User: The target is a HEPN domain-containing protein: MDNSLLDYCNEMASITSSYPDLQNRNIVGRAYYHAFHHAKFHLDSRLDWIQTTTKGGVHMQLYSKLKGYDKEVSSITKLNAEKLYSKLNALKKLRTRADYKLESVITKEIANFSIEESKRISELFIEI

The starting nanobody, numbered sequentially along its chain, is: EVQLVESGGGLVQAGGSLRLSCVASGILDDDNFLAWYRQPPGNERDWVATIFDGLTRYADSVKGRFTVSRDNAKNTLYLQMNSLEPEDTATYYCWDYDRRIWGQGTLVTVSS

Structure prediction before any mutation:
């Protein structure tokens, strides 16, 4: 299981930067990508959760699969699918804020929140 | 423009429970990144709990005892505090990361 993006986030969070807002925004973005990559890997290859119809990009495909979950066609329970969707969607909202809303505040606490929730998404797949 | 007003503090015996409320004069929704902080007497404000889009995080010292929640219809943030300890004595503040505003605080005193 590749955790290099999460390791990078933890390293960056521990370093004092001349550009702390930019650093926090970058951490949020990388933490989301780590979580998204892990979810896609496990859902597409490990859990027999491959669906054929695609509309929109990779993010929309994954979220459509999670919202359309039916335990008769997947080994992941509906409760775990809902938990995963909720976590991923929250991280995606923070990434959107970090990338596109320059007036919003991205604090160290928000960056740490993204790191921890990204870690928990990776851990969810270990348990299932 | 938007104000946050905490309530629900008071004197409680160790092992007891309190529910704190933080009412906003503006709209709260799932996109608001909100938190509870506390300031023990003579100390700095410490982070307690955060809520964003239904996801929550807690300081280690309060995990399993405190629960943060939100009622968007009432523009209210809650902190349910159970199994209170004397070390939980502090003025409790709500914080809105998006608007960068603090509430006025509500005092919680836990006696043994």
């Amino acid at each position: 299981m590749d955790n290099s993006l999460l390791d990078y986030c933890n390293e960056m969070a521990s370093i004092t930067s001349s550009y702390p807002d930019l650093q926090n925004r970058n951490i949020v973005g990388r933490a989301y990508y780590h979580a998204f990559h892990h979810a896609k890997f496990h859902l597409d290859s490990r859990l027999d959760w491959i669906q054929t119809t695609t509309k929109g990009g990779v993010h929309m495909q994954l979220y459509s699969k999670l919202k359309g979950y039916d335990k008769e066609v997947s080994s992941i329970t509906k409760l775990n699918a809902e938990k995963l969707y909720s976590k991923l969607n929250a991280l995606k909202k923070l990434r959107t804020r970090a990338d596109y809303k320059l007036e919003s505040v991205i604090t160290k606490e928000i960056a740490n929140f993204s790191i921890e929730e990204s870690k928990r998404i990776s851990e969810l797949f270990i348990e299932i | 423009e938007v104000q946050l007003v905490e309530s629900g503090g008071g004197l409680v015996q160790a092992g007891g429970s309190l529910r704190l409320s933080c009412v906003a004069s503006g709209i709260l929704d799932d996109d608001n990144f909100l938190a509870w902080y506390r300031q023990p007497p003579g100390n700095e404000r410490d982070w307690v709990a955060t809520i964003f889009d239904g996801l929550t995080r807690y300081a280690d010292s309060v995990k399993g005892r405190f629960t943060v929640s939100r009622d968007n219809a009432k523009n209210t943030l809650y902190l349910q505090m159970n199994s209170l300890e004397p070390e939980d004595t502090a003025t409790y503040y709500c914080w809105d990361y998006d608007r960068r505003i603090w509430g006025q605080g509500t005092l919680v005193t836990v006696s043994s």

Reply: Every structure here, and every gain, loss or tie in binding, is computed rather than measured.

User: Binder F33 rests against target L94, I110 and F113, while binder D53 touches target A90 and forms a salt bridge with K93. Does F33V/D53H sacrifice binding strength?

Reply: No, predicted strength is about the same, and the starting design stays. V33 loses L94, and H53 keeps only packing against K93. The pose shifts, breaking binder D31's salt bridge to K93 but adding one between binder R57 and target E117, so gains may offset losses.

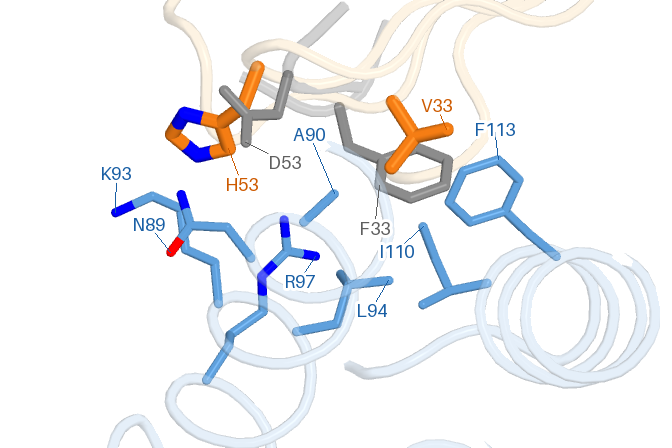
F33V/D53H near target K93, L94, I110 and F113, with old side chains gray, new ones orange and target residues blue. These views use one predicted model apiece and draw its polar contacts as dashes; a bond that most other predictions lack is treated as absent in the text.

User: Is D53G, which replaces that same partner of target A90 and K93, a poorer binder than the start?

Reply: Yes, it is predicted to be poorer. G53 makes no lasting contact, and binder R57 loses its salt bridge to target E116. Since histidine is tolerated alongside F33V, the cost may come from lost packing or a looser loop as much as from lost charge.

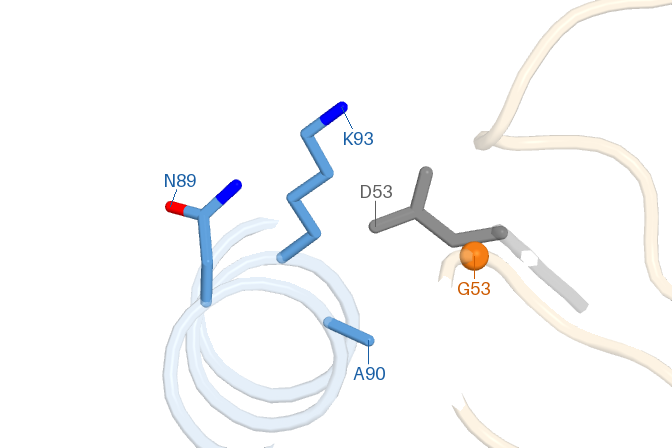
D53G beside target N89, A90 and K93.

User: Binder F33 sits on the hydrophobic patch of target L94, I110 and F113, and binder T56 grazes target E117. In which direction does F33Y/T56I push binding?

Reply: Sharply downward, in the prediction. No reliable pose emerges, and this pair alone cannot show which mutation is responsible.

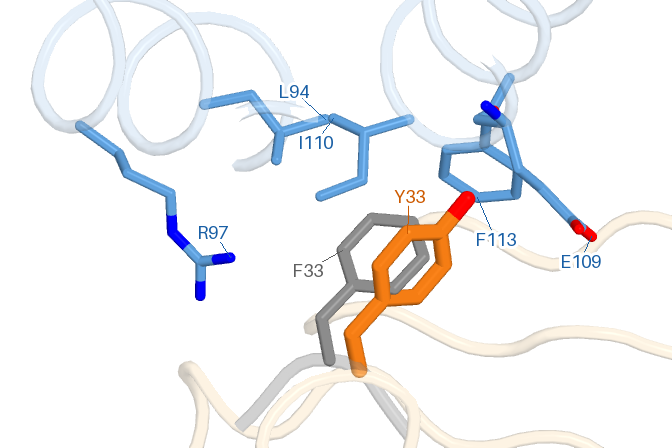
F33Y, from the double mutant, near target L94, I110 and F113.

User: Binder F52, in CDR2, lies against target A90, K93, L94 and F113. Does F52T sacrifice binding strength?

Reply: Yes, a great deal of predicted strength is lost, and the binder cannot be placed with confidence. A small, polar threonine probably cannot cover the helical surface that the phenyl ring spans.

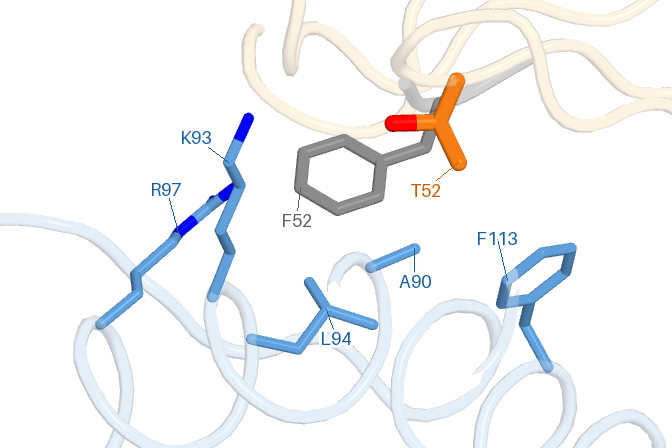
F52T among target A90, K93, L94 and F113.

User: Is F33Y alone, at the contact with target L94, I110 and F113, a poorer binder than the best design so far?

Reply: Yes, it is modelled as far poorer, with no dependable pose. The earlier drop therefore needs no help from T56I. Tyrosine adds only a hydroxyl, which may be crowded or lack a hydrogen-bond partner in this nonpolar patch.

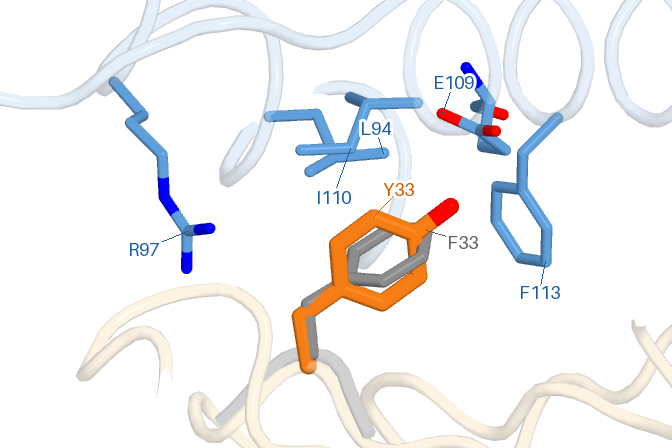
F33Y facing target L94, I110 and F113.

User: Binder R57 lies on target F113 and forms a salt bridge with E116, while binder R100 touches target V105. Which way does R57S/R100G push binding?

Reply: Predicted binding goes down. The pose is too uncertain for contacts to explain why, and either mutation could be the cause.

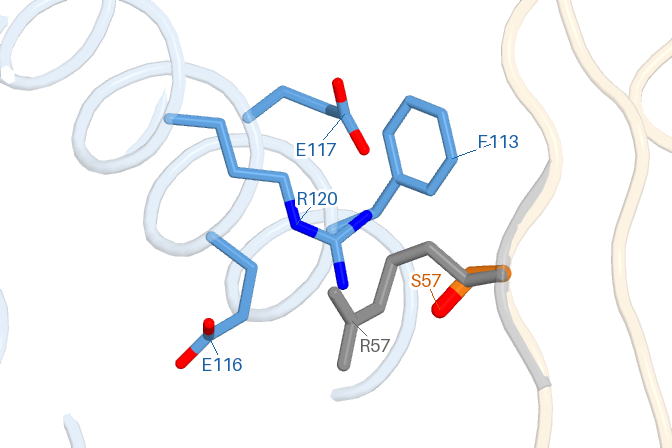
R57S, with the mutant laid onto the earlier design's pose, near target F113, E116 and R120.

User: Does R57S by itself, removing the arginine that meets target F113 and E116, sacrifice strength?

Reply: No, computed strength is roughly preserved, though the mutation is not kept. S57 still touches F113, binder L55 reaches target L91, and the backbone of binder T56 hydrogen-bonds to target R120. The salt bridge seems replaceable, which points to R100G, alone or in combination, for the previous loss.

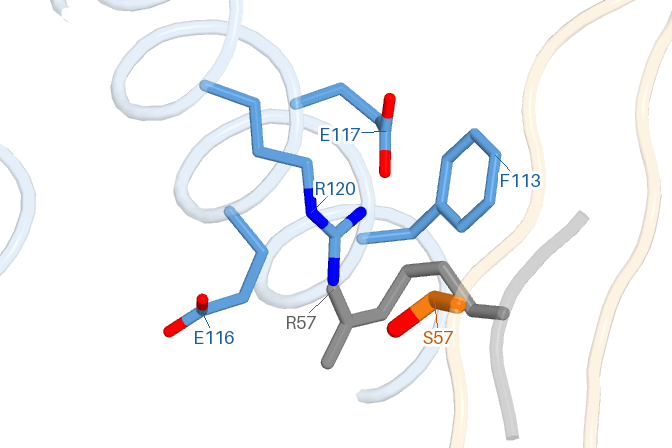
R57S beside target F113, E116 and R120.

User: Binder L55 nestles among target K87, A90 and E117. Is L55M a poorer binder than the best design so far?

Reply: Yes, it is expected to be poorer. M55 keeps those neighbours and adds target F113, while binder R57 loses its salt bridge to E116. R57S tolerates losing that bridge, so the contacts do not readily explain the drop.

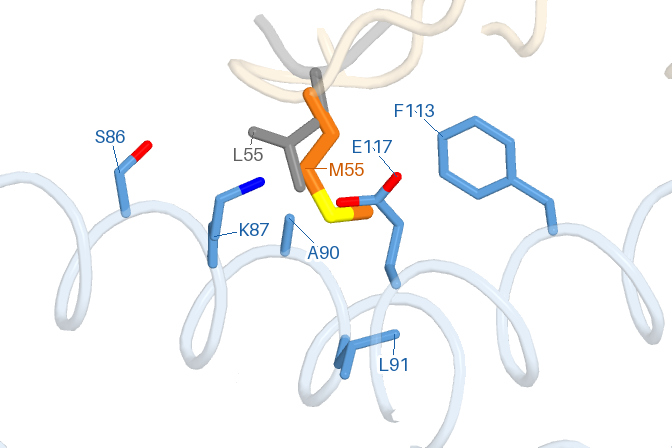
L55M among target K87, A90, F113 and E117.

User: In which direction does R100K, at the CDR3 contact with target V105, push binding?

Reply: Nowhere much; predicted binding stays put, and arginine remains. K100 has no persistent contact, so touching V105 appears dispensable. If R100G does harm, lost positive charge or added flexibility is a likelier reason.

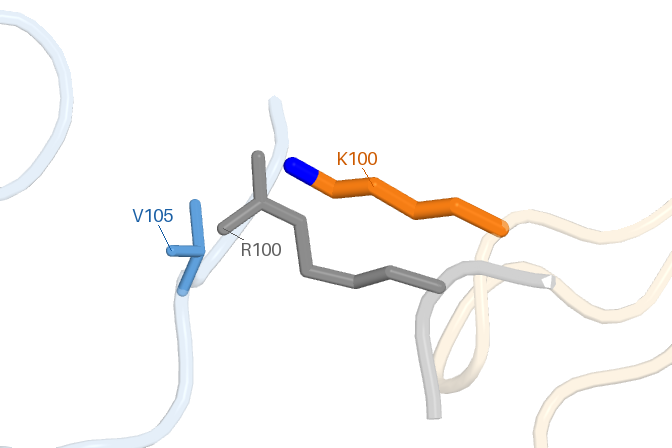
R100K near target V105.

User: Binder Y97, also in CDR3, leans on target T107, E109 and I110. Does Y97R sacrifice binding strength?

Reply: Yes, predicted strength falls, and no trustworthy pose remains. Arginine could in principle pair with E109, but it probably replaces the ring's broad packing surface poorly.

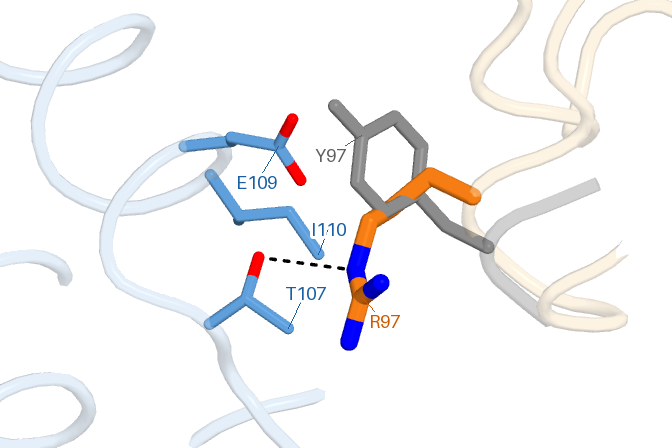
Y97R beside target T107, E109 and I110.

User: In CDR1, binder D30 has no regular target partner, while F33 covers target L94, I110 and F113. Is D30G/F33V a poorer binder than the best design so far?

Reply: Yes, poorer by prediction. G30 also makes no stable contact, V33 only brushes target L94, R97 and I110, and binder D53 loses target A90. Valine may underfill the patch, but it is tolerated with D53H in a shifted pose, so the glycine may contribute too.

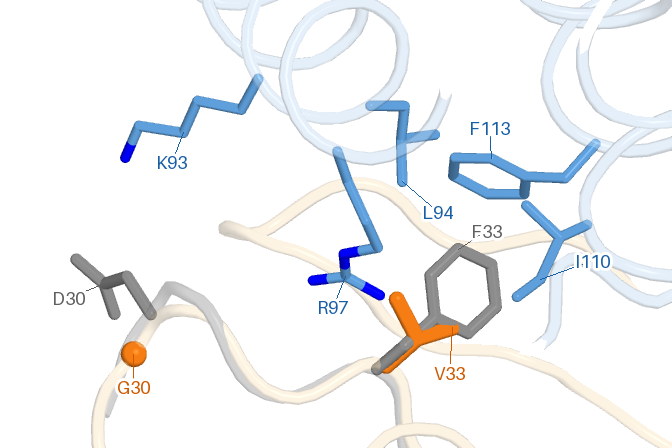
D30G/F33V near target L94, R97, I110 and F113.

User: Which way does F33W push binding, with a larger ring against target L94, I110 and F113?

Reply: Downward, as computed, and the binder's placement becomes uncertain. Together with F33Y, this suggests little room for anything larger or more polar than phenylalanine.

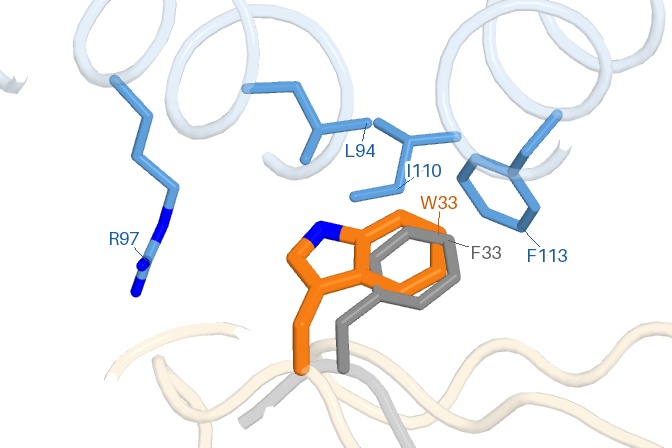
F33W facing target L94, I110 and F113.

User: Binder F52 contacts target A90, K93, L94 and F113, and binder L55 contacts target K87, A90 and E117. Does F52I/L55I sacrifice strength?

Reply: Yes, the predicted loss is large, with no convincing pose. Both positions remain hydrophobic, so shape seems to matter. Losing the ring would fit the F52T result, but L55I may share the blame.

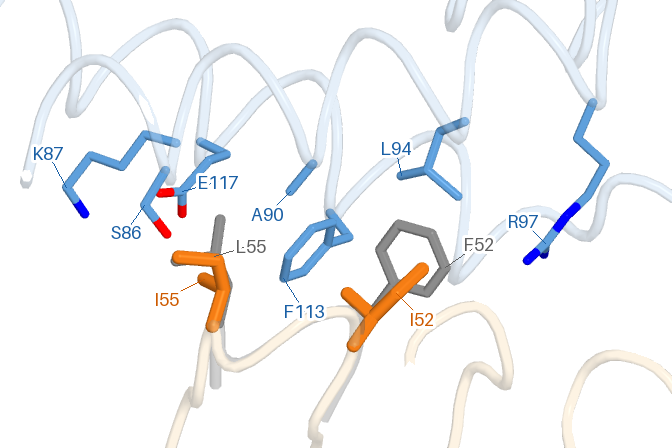
F52I/L55I near target K87, A90, L94 and F113.

User: Is R57N, replacing the arginine that lies on target F113 and pairs with E116, a poorer binder than the best design so far?

Reply: No, it is predicted to bind better, and it becomes the best design so far. N57 packs against both residues and hydrogen-bonds to target R120, as does the backbone of binder T56. That backbone bond also appears with R57S, so asparagine's advantage plausibly lies in its own bond to R120 and its retained E116 packing.

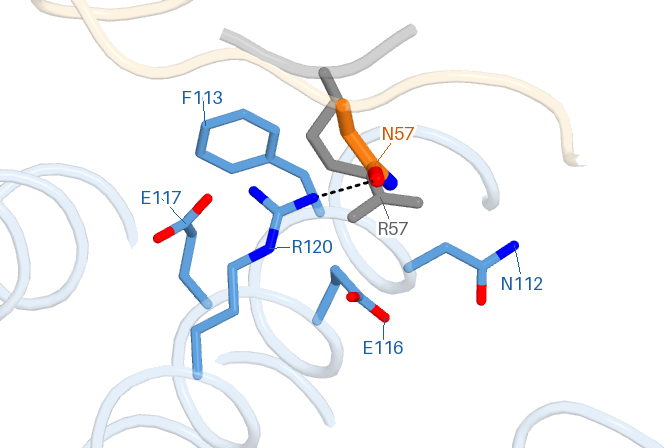
R57N beside target F113, E116 and R120.

User: Binder G54 has no settled contact, and binder D98 forms a salt bridge with target R97. With R57N in place, in which direction does G54S/D98F push binding?

Reply: Upward, by prediction, and both mutations are carried forward. S54 hydrogen-bonds to the backbone of target S86, and F98 lies against target R97 and I110. Binder L55 gains target L91, while binder D31 loses a backbone hydrogen bond to target R97. Wider nonpolar packing and the new hydrogen bond may both help, but their shares cannot be separated.

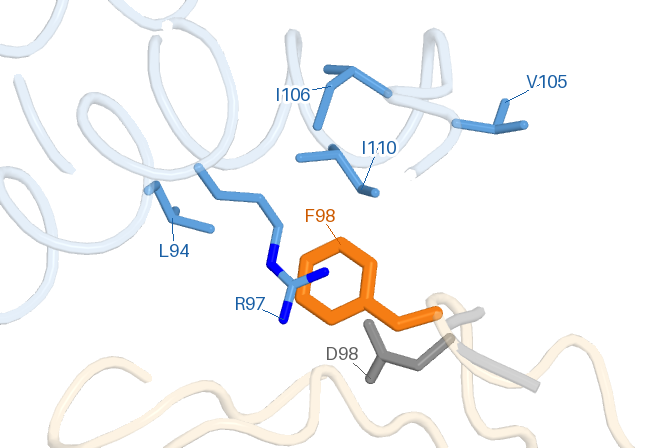
D98F near target L94, R97 and I110.

User: In this design, binder F33 still meets target L94, I110 and F113, and binder R100 just skims target V105. Does F33W/R100I sacrifice strength?

Reply: Yes, modelled strength drops steeply, and the pose is unresolved. F33W is already unfavorable alone in the starting design, so crowding is a likely contributor. The effect of R100I is unknown.

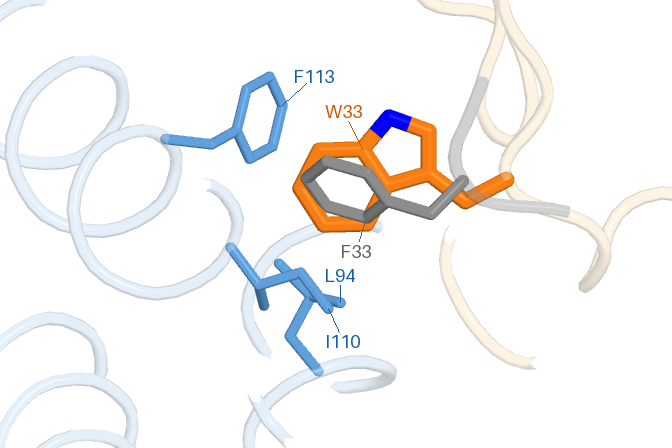
F33W, from the double mutant, beside target L94, I110 and F113.

User: Binder S54 bonds to the backbone of target S86, and binder Y97 rests on target E109 and I110. Is S54G/Y97K a poorer binder than the best design so far?

Reply: Yes, it is predicted to be far poorer. K97 forms a salt bridge with E109 but loses I110, the S86 bond disappears, and binder L55 leaves target L91. The new charge pair apparently cannot repay these losses, though neither mutation is isolated.

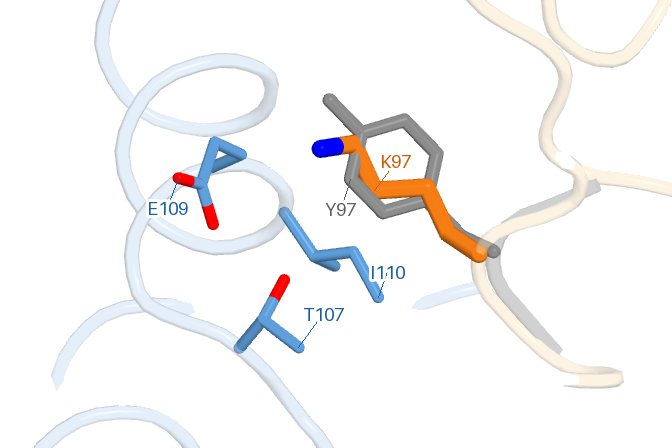
Y97K near target T107, E109 and I110.

User: Which design is best overall, and what does this target want from a binder?

Reply: The best is G54S/R57N/D98F, predicted to bind far better than the start, with moderate confidence in its modelled interface. Its sequence is: EVQLVESGGGLVQAGGSLRLSCVASGILDDDNFLAWYRQPPGNERDWVATIFDSLTNYADSVKGRFTVSRDNAKNTLYLQMNSLEPEDTATYYCWDYFRRIWGQGTLVTVSS

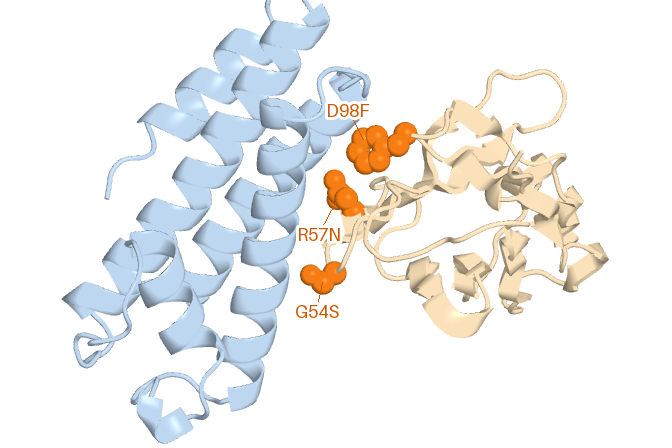
The whole final complex, with the target pale blue, the binder pale orange and the G54S/R57N/D98F side chains as orange spheres.

The predictions favor a closely fitted aromatic core, with binder F33 and F52 covering the target's helical patch around L94 and F113. Beside them, binder Y97 rests on target E109 and I110, and leucine is preferred to methionine at binder position 55, against target K87, A90 and E117. Phenylalanine at binder position 98, against target R97 and I110, is favored jointly with a serine at 54 that bonds to the target's backbone.

Around that core, polar side chains suit the site. Binder D31 and D53 pair with target K93, and asparagine is the best residue tried at binder position 57, although only its contact with target F113 persists in the final model. Binder position 100 accepts arginine or lysine.

The predictions argue against tyrosine or tryptophan at binder position 33, removing the ring at 52, glycine at 53, and trading the ring at 97 for a positive charge. Overall, they seem to reward well-fitted packing more consistently than salt bridges.